The target is shikimate kinase from Pseudomonadota.

Target sequence: MEHSDNIFLVGMMGAGKTTVGRQLARRLHKRFVDCDHEIEARTGVSIPTIFEIEGEAGFRRREAATIEALAQESGLVLATGGGAVLDPASRAHLKSGGWVVYLDVPPDVLWARTRGDRNRPLLQVADPRARVRELHGLRDPLYREVADYIAESGQGSPLSIVRKLEREYLNRCAA

Starting binder sequence: SEDESTLNFLVDNGQHYYDEMKEAARKFVKENGIEVKEDDTDDDVLAKALANEKIAIAFIKYFRRNA

The structures are all predicted, and every effect on binding is computed from how the modelled interface was rated, with nothing measured.

The first trial is L50S, in the binder's second helix, where Leu50 rests against the target's Pro121 and Gln124. The mutation is predicted to be beneficial, and this variant becomes the parent, the design on which further mutations are made. Ser50 lies against the target's Val125, and its backbone hydrogen-bonds to that of Ala126. Elsewhere, binder Asn8 picks up target Leu135, while binder Ser5, Phe9 and Asn13 lose contacts with target Glu56, Ile47 and Asp36, respectively. With changes this widespread, the gain may reflect a resettling of the binder more than any preference for serine.

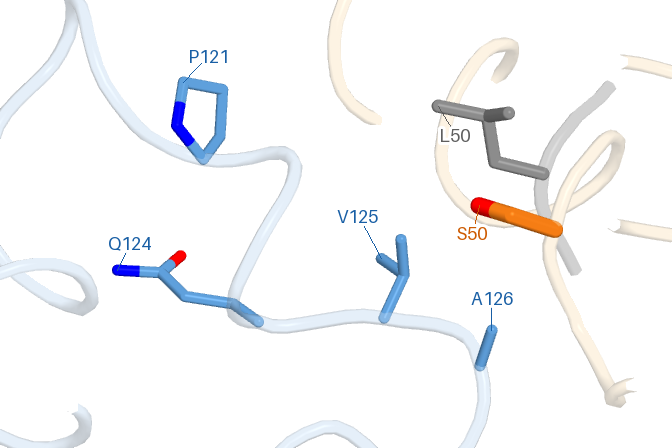
L50S beside target Pro121, Gln124, Val125 and Ala126, with the old side chain in gray, the new one in orange and the target's residues in blue. Throughout, dashed lines are the polar contacts of just the one model drawn; only those that persist from model to model count as bonds in the text.

Trial 2 makes H16R in the first helix, where the histidine only grazes the target's Glu40. The variant is predicted to bind better and takes over as the parent. Arg16 forms salt bridges with target Asp34 and Glu40. Arginine is longer than histidine and reliably charged, which probably suits it to this acidic patch.

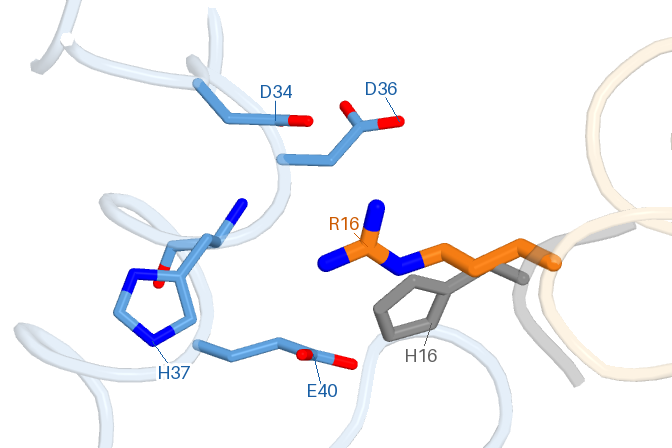
H16R with target Asp34, Asp36, His37 and Glu40.

Trial 3 combines L7T and E53R. Both original residues engage the target's Arg131: Leu7, in the first helix, packs against it, and Glu53, in the third, pairs with its charge. Together the mutations are predicted to be strongly deleterious, and the parent stands. The variant cannot be placed on the target with confidence. Threonine offers less nonpolar surface, and Arg53 would set one positive charge against another, but this trial cannot apportion the damage.

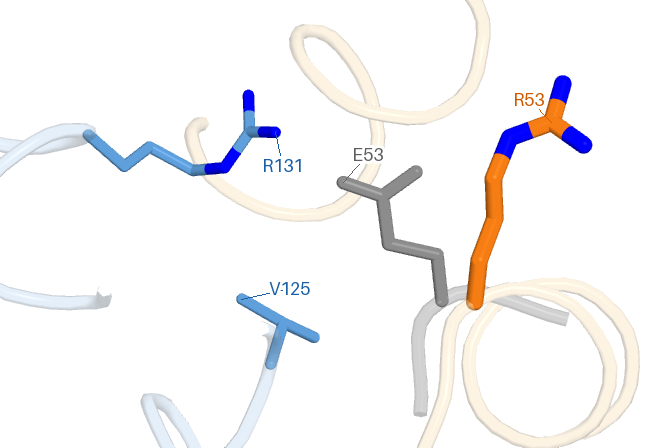
E53R near target Val125 and Arg131, with the variant laid onto the parent's pose.

In trial 4, L7R alone replaces the leucine that leans on target Arg131. Predicted binding is far worse, so the mutation is dropped. Again there is no reliable pose to inspect. An arginine side chain has a hydrocarbon stem as well as a charged tip, and Leu7 plausibly supplies nonpolar packing for Arg131 that a charged replacement cannot.

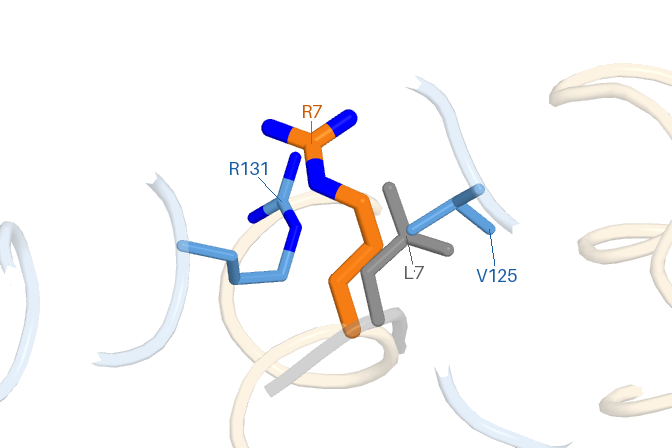
L7R near target Val125 and Arg131, with the variant superposed on the parent's pose.

Trial 5 tests E53I, at the binder glutamate that forms the salt bridge with target Arg131. This is predicted to be highly deleterious and is not kept. No convincing binding mode emerges. Isoleucine cannot pair with the arginine, so the likely lesson is that this position favors a negative charge.

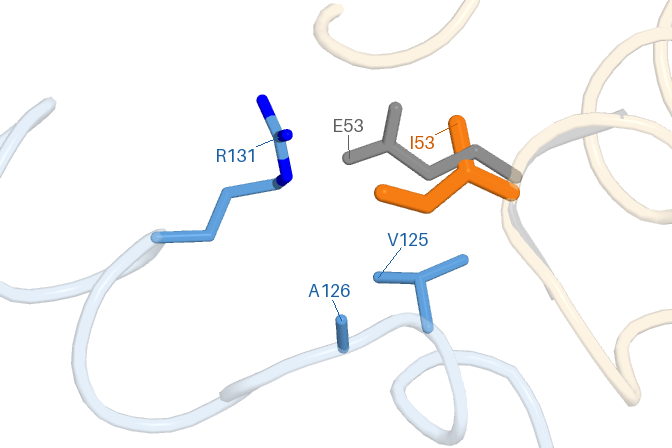
E53I beside target Val125, Ala126 and Arg131, with the variant placed in the parent's pose.

F63P, in trial 6, changes a third-helix phenylalanine that sits against the target's Pro48. The variant is predicted to bind much worse, leaving the parent in place. Its position on the target is uncertain. Proline removes the aromatic ring and also lacks the backbone NH that a helix needs for hydrogen bonding, so lost packing, a distorted helix or both could be responsible.

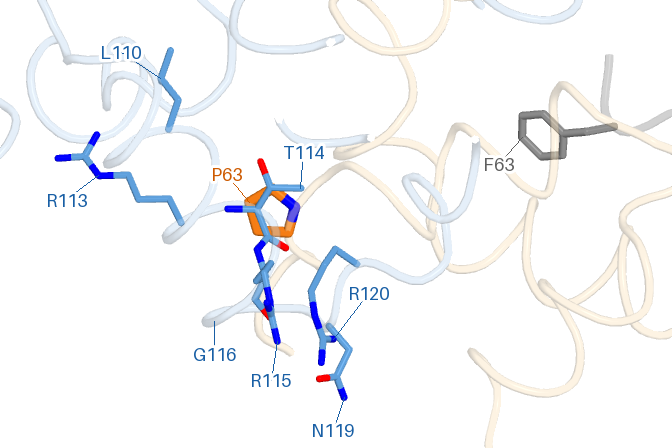
F63P, with the variant laid onto the parent's pose and target Leu110, Arg113, Thr114, Arg115, Gly116, Asn119 and Arg120 drawn.

Trial 7 is N8Y, at a first-helix asparagine that touches target Leu135. The predicted effect is neutral, and the parent keeps Asn8. The tyrosine packs against the target's Leu135 and Leu138 and hydrogen-bonds to Glu134, but binder Leu7 and Val11 both lose contact with target Arg131. There is evidently room for a ring here, though what it adds seems to be offset next door.

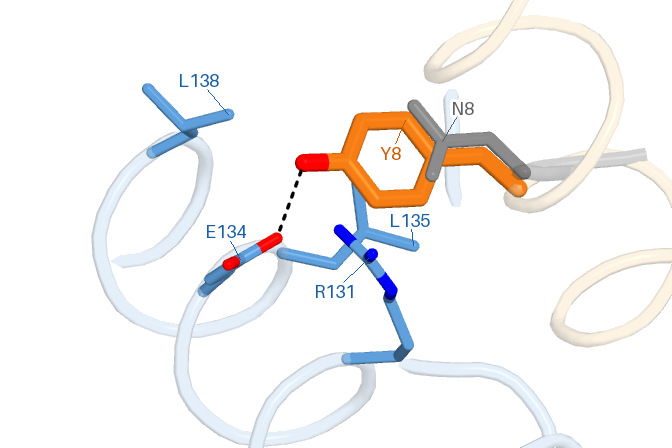
N8Y among target Arg131, Glu134, Leu135 and Leu138.

Trial 8 introduces D12M. Asp12, in the binder's first helix, makes a salt bridge with target Arg139. The mutation is predicted to be severely deleterious and is discarded. Met12 does find nonpolar partners in the target's Met13 and Leu135. Binder Glu4 also moves away from the like-charged target Glu134 and pairs with Arg131, while binder Val11 gains target Pro128. However, binder Asn8 and Val11 both come off target Leu135. The new contacts apparently cannot make up for that lost packing and for depriving Arg139 of its counter-charge.

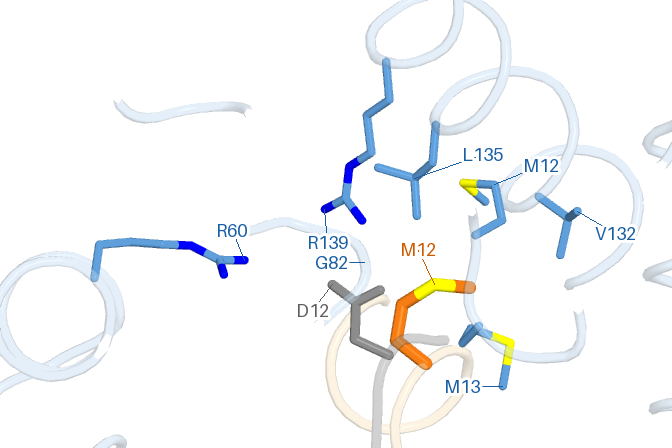
D12M with the target's Met12, Met13, Arg60, Gly82, Val132, Leu135 and Arg139.

In trial 9, E53D shortens the binder's acidic partner for target Arg131 by one methylene. Binding is predicted to be about the same, and Glu53 stays. The aspartate still makes the salt bridge. Set beside the isoleucine result, this suggests that charge matters more here than exact reach.

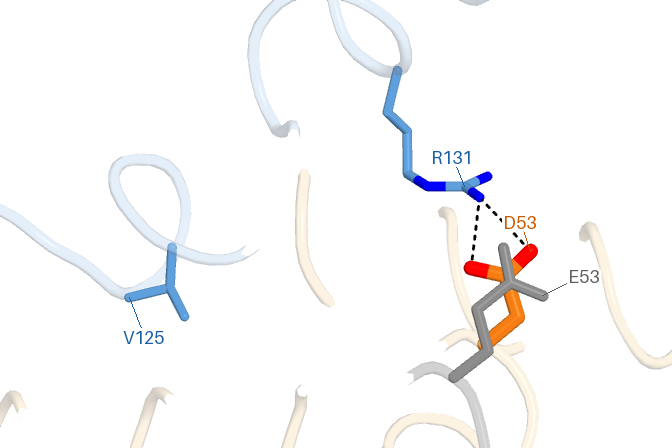
E53D next to target Val125 and Arg131.

Trial 10 makes F9L, where the first-helix phenylalanine packs against the target's Pro48 and Phe51. A large loss of binding is predicted, and the parent is retained. Leu9 touches the same residues, so the identity of its partners does not explain the drop. Around it, binder Arg64 leaves target Phe51 and pairs with Glu52, binder Tyr17 gains target Ser46, binder Asn8 loses target Leu135, and binder Glu4 moves away from target Glu134. Perhaps a broad, flat ring fits against proline and phenylalanine in a way that branched leucine cannot.

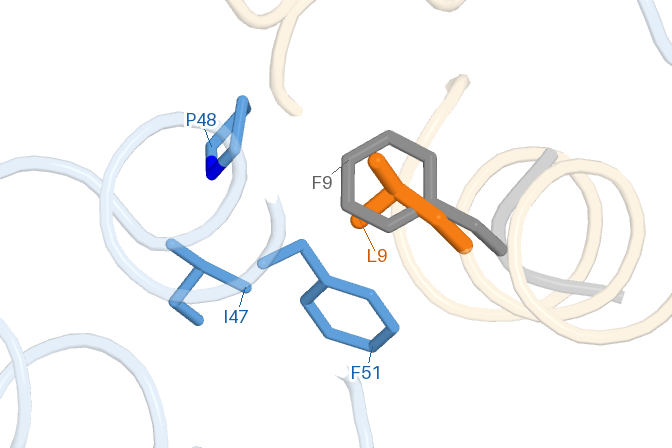
F9L against target Ile47, Pro48 and Phe51.

Trial 11 is D43E, at a second-helix aspartate in contact with target Pro121. It is predicted to be neutral and is not carried forward. Glu43 gives up the proline and just brushes target Arg118, without forming a salt bridge. This position seems indifferent to the length of the acid.

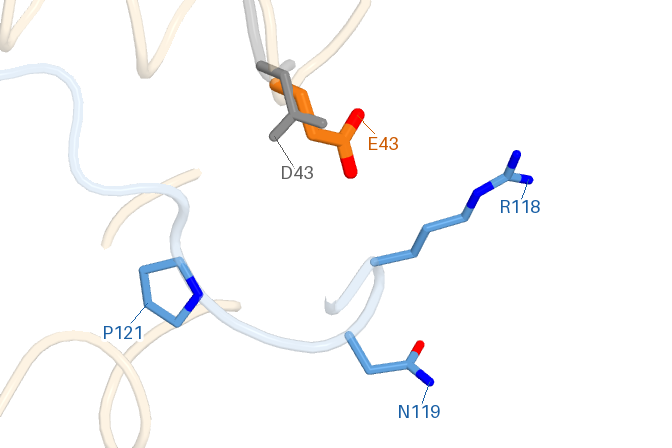
D43E near target Arg118, Asn119 and Pro121.

Trial 12 pairs D12S with Y17L, both in the first helix. Asp12 is the partner of target Arg139, while Tyr17 hydrogen-bonds to target Glu40 and lies against Ile47 and Pro48. The double mutant is predicted to bind far worse and is set aside. It yields no trustworthy pose. Serine lacks the charge, as methionine did, and leucine has neither the ring nor the hydroxyl of tyrosine. Either loss could matter, and the contribution of Y17L is not isolated.

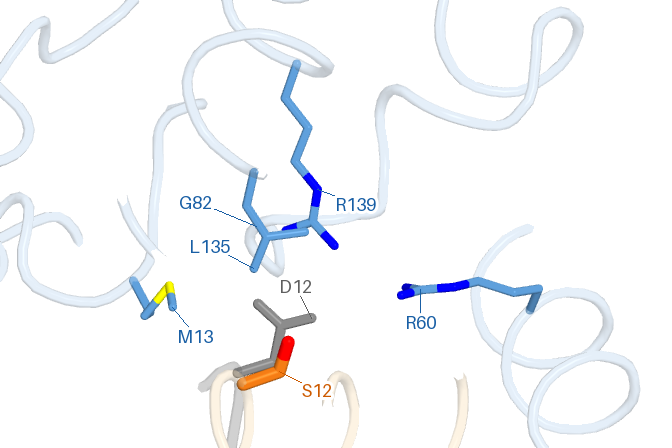
D12S with target Met13, Arg60, Gly82, Leu135 and Arg139.

L7E and A47V come together in trial 13. Leu7 packs against target Arg131, whereas Ala47, in the second helix, has no consistent contact with the target. The pair is predicted to be strongly deleterious, so the parent is unchanged. How this variant would sit on the target is unresolved. Glutamate might seem a natural partner for Arg131, yet the result fits the idea that position 7 needs nonpolar packing. Valine could also disturb the binder's own helix, so L7E cannot take all the blame.

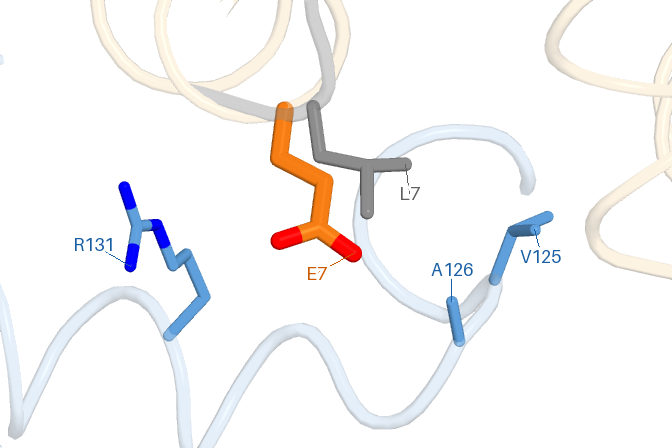
L7E beside target Val125, Ala126 and Arg131.

Trial 14 combines N13H and A56Q. In the parent, Asn13 of the first helix makes only glancing contact with target Ile47, and Ala56 of the third helix has no regular partner on the target. The combination is predicted to be beneficial, and both mutations pass into the new parent. His13 hydrogen-bonds to the target's Asp36 and packs against Ile47, Phe51 and Phe59. Gln56 hydrogen-bonds to the backbone of target Ala126, while binder Met21 loses target Leu122. A polar ring looks well matched to a site with both an acid and nonpolar walls, but the credit cannot be divided between the mutations.

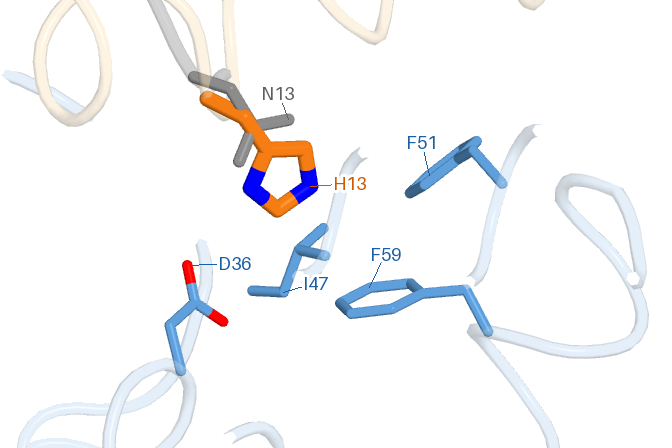
N13H among target Asp36, Ile47, Phe51 and Phe59.

Trial 15, S50L, restores the original leucine at a position where serine now hardly reaches target Ala126. The variant is predicted to bind better and becomes the parent. Leu50 packs against Ala126, rather than its original partners Pro121 and Gln124, and binder Glu53 regains its salt bridge to target Arg131, which had lapsed in the preceding parent. Since the swap is favored in each direction at different stages, the preference at position 50 probably depends on how the rest of the binder seats this helix.

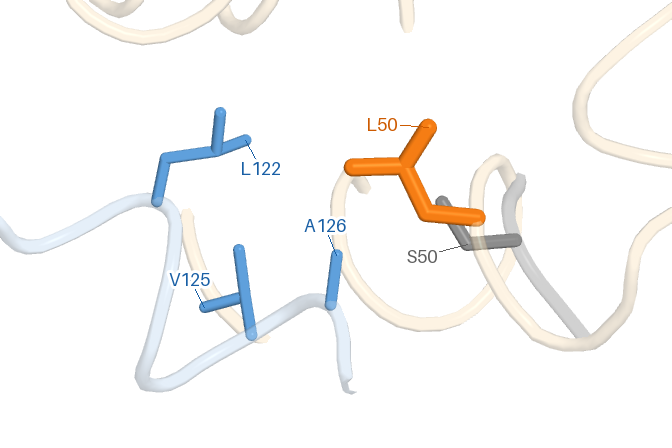
S50L near target Leu122, Val125 and Ala126.

This variant is the best design of the run. It differs from the start by N13H, H16R and A56Q, has a confidently modelled interface, and is predicted to bind far better.

Final binder sequence: SEDESTLNFLVDHGQRYYDEMKEAARKFVKENGIEVKEDDTDDDVLAKALANEKIQIAFIKYFRRNA

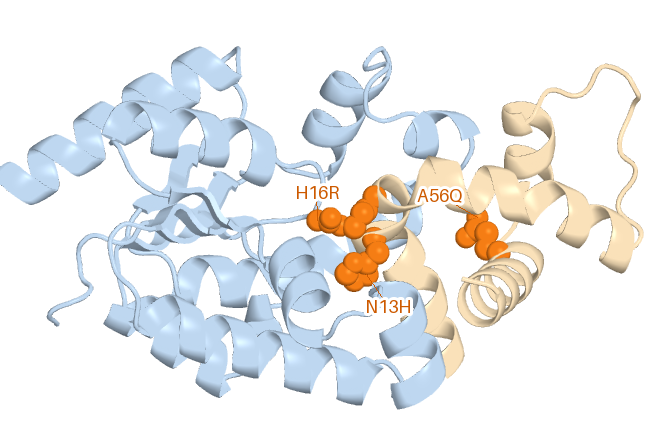
The whole final complex, with the target in pale blue, the binder in pale orange and the side chains that differ from the start as orange spheres.

The predictions favor a binder that matches this target's charges and covers its nonpolar patches. The first helix carries most of the interface. It needs an acid at position 12 for target Arg139 and benefits from arginine at 16, which pairs with target Asp34 in the final model. Target Arg131 is best served by leucine at binder position 7 and an acid of either length at 53. Around target Ile47, Pro48 and Phe51, the favored side chains are rings: binder Phe9, along with His13, Tyr17 and Phe63, whose individual contributions are less certain. Leucine at 50 suits the final arrangement, while positions 8 and 43 tolerate the changes tried without gain. The predictions argue against removing the charge at 12 or 53, putting a charge at 7, trading the ring at 9 for leucine, or placing proline in the third helix at 63.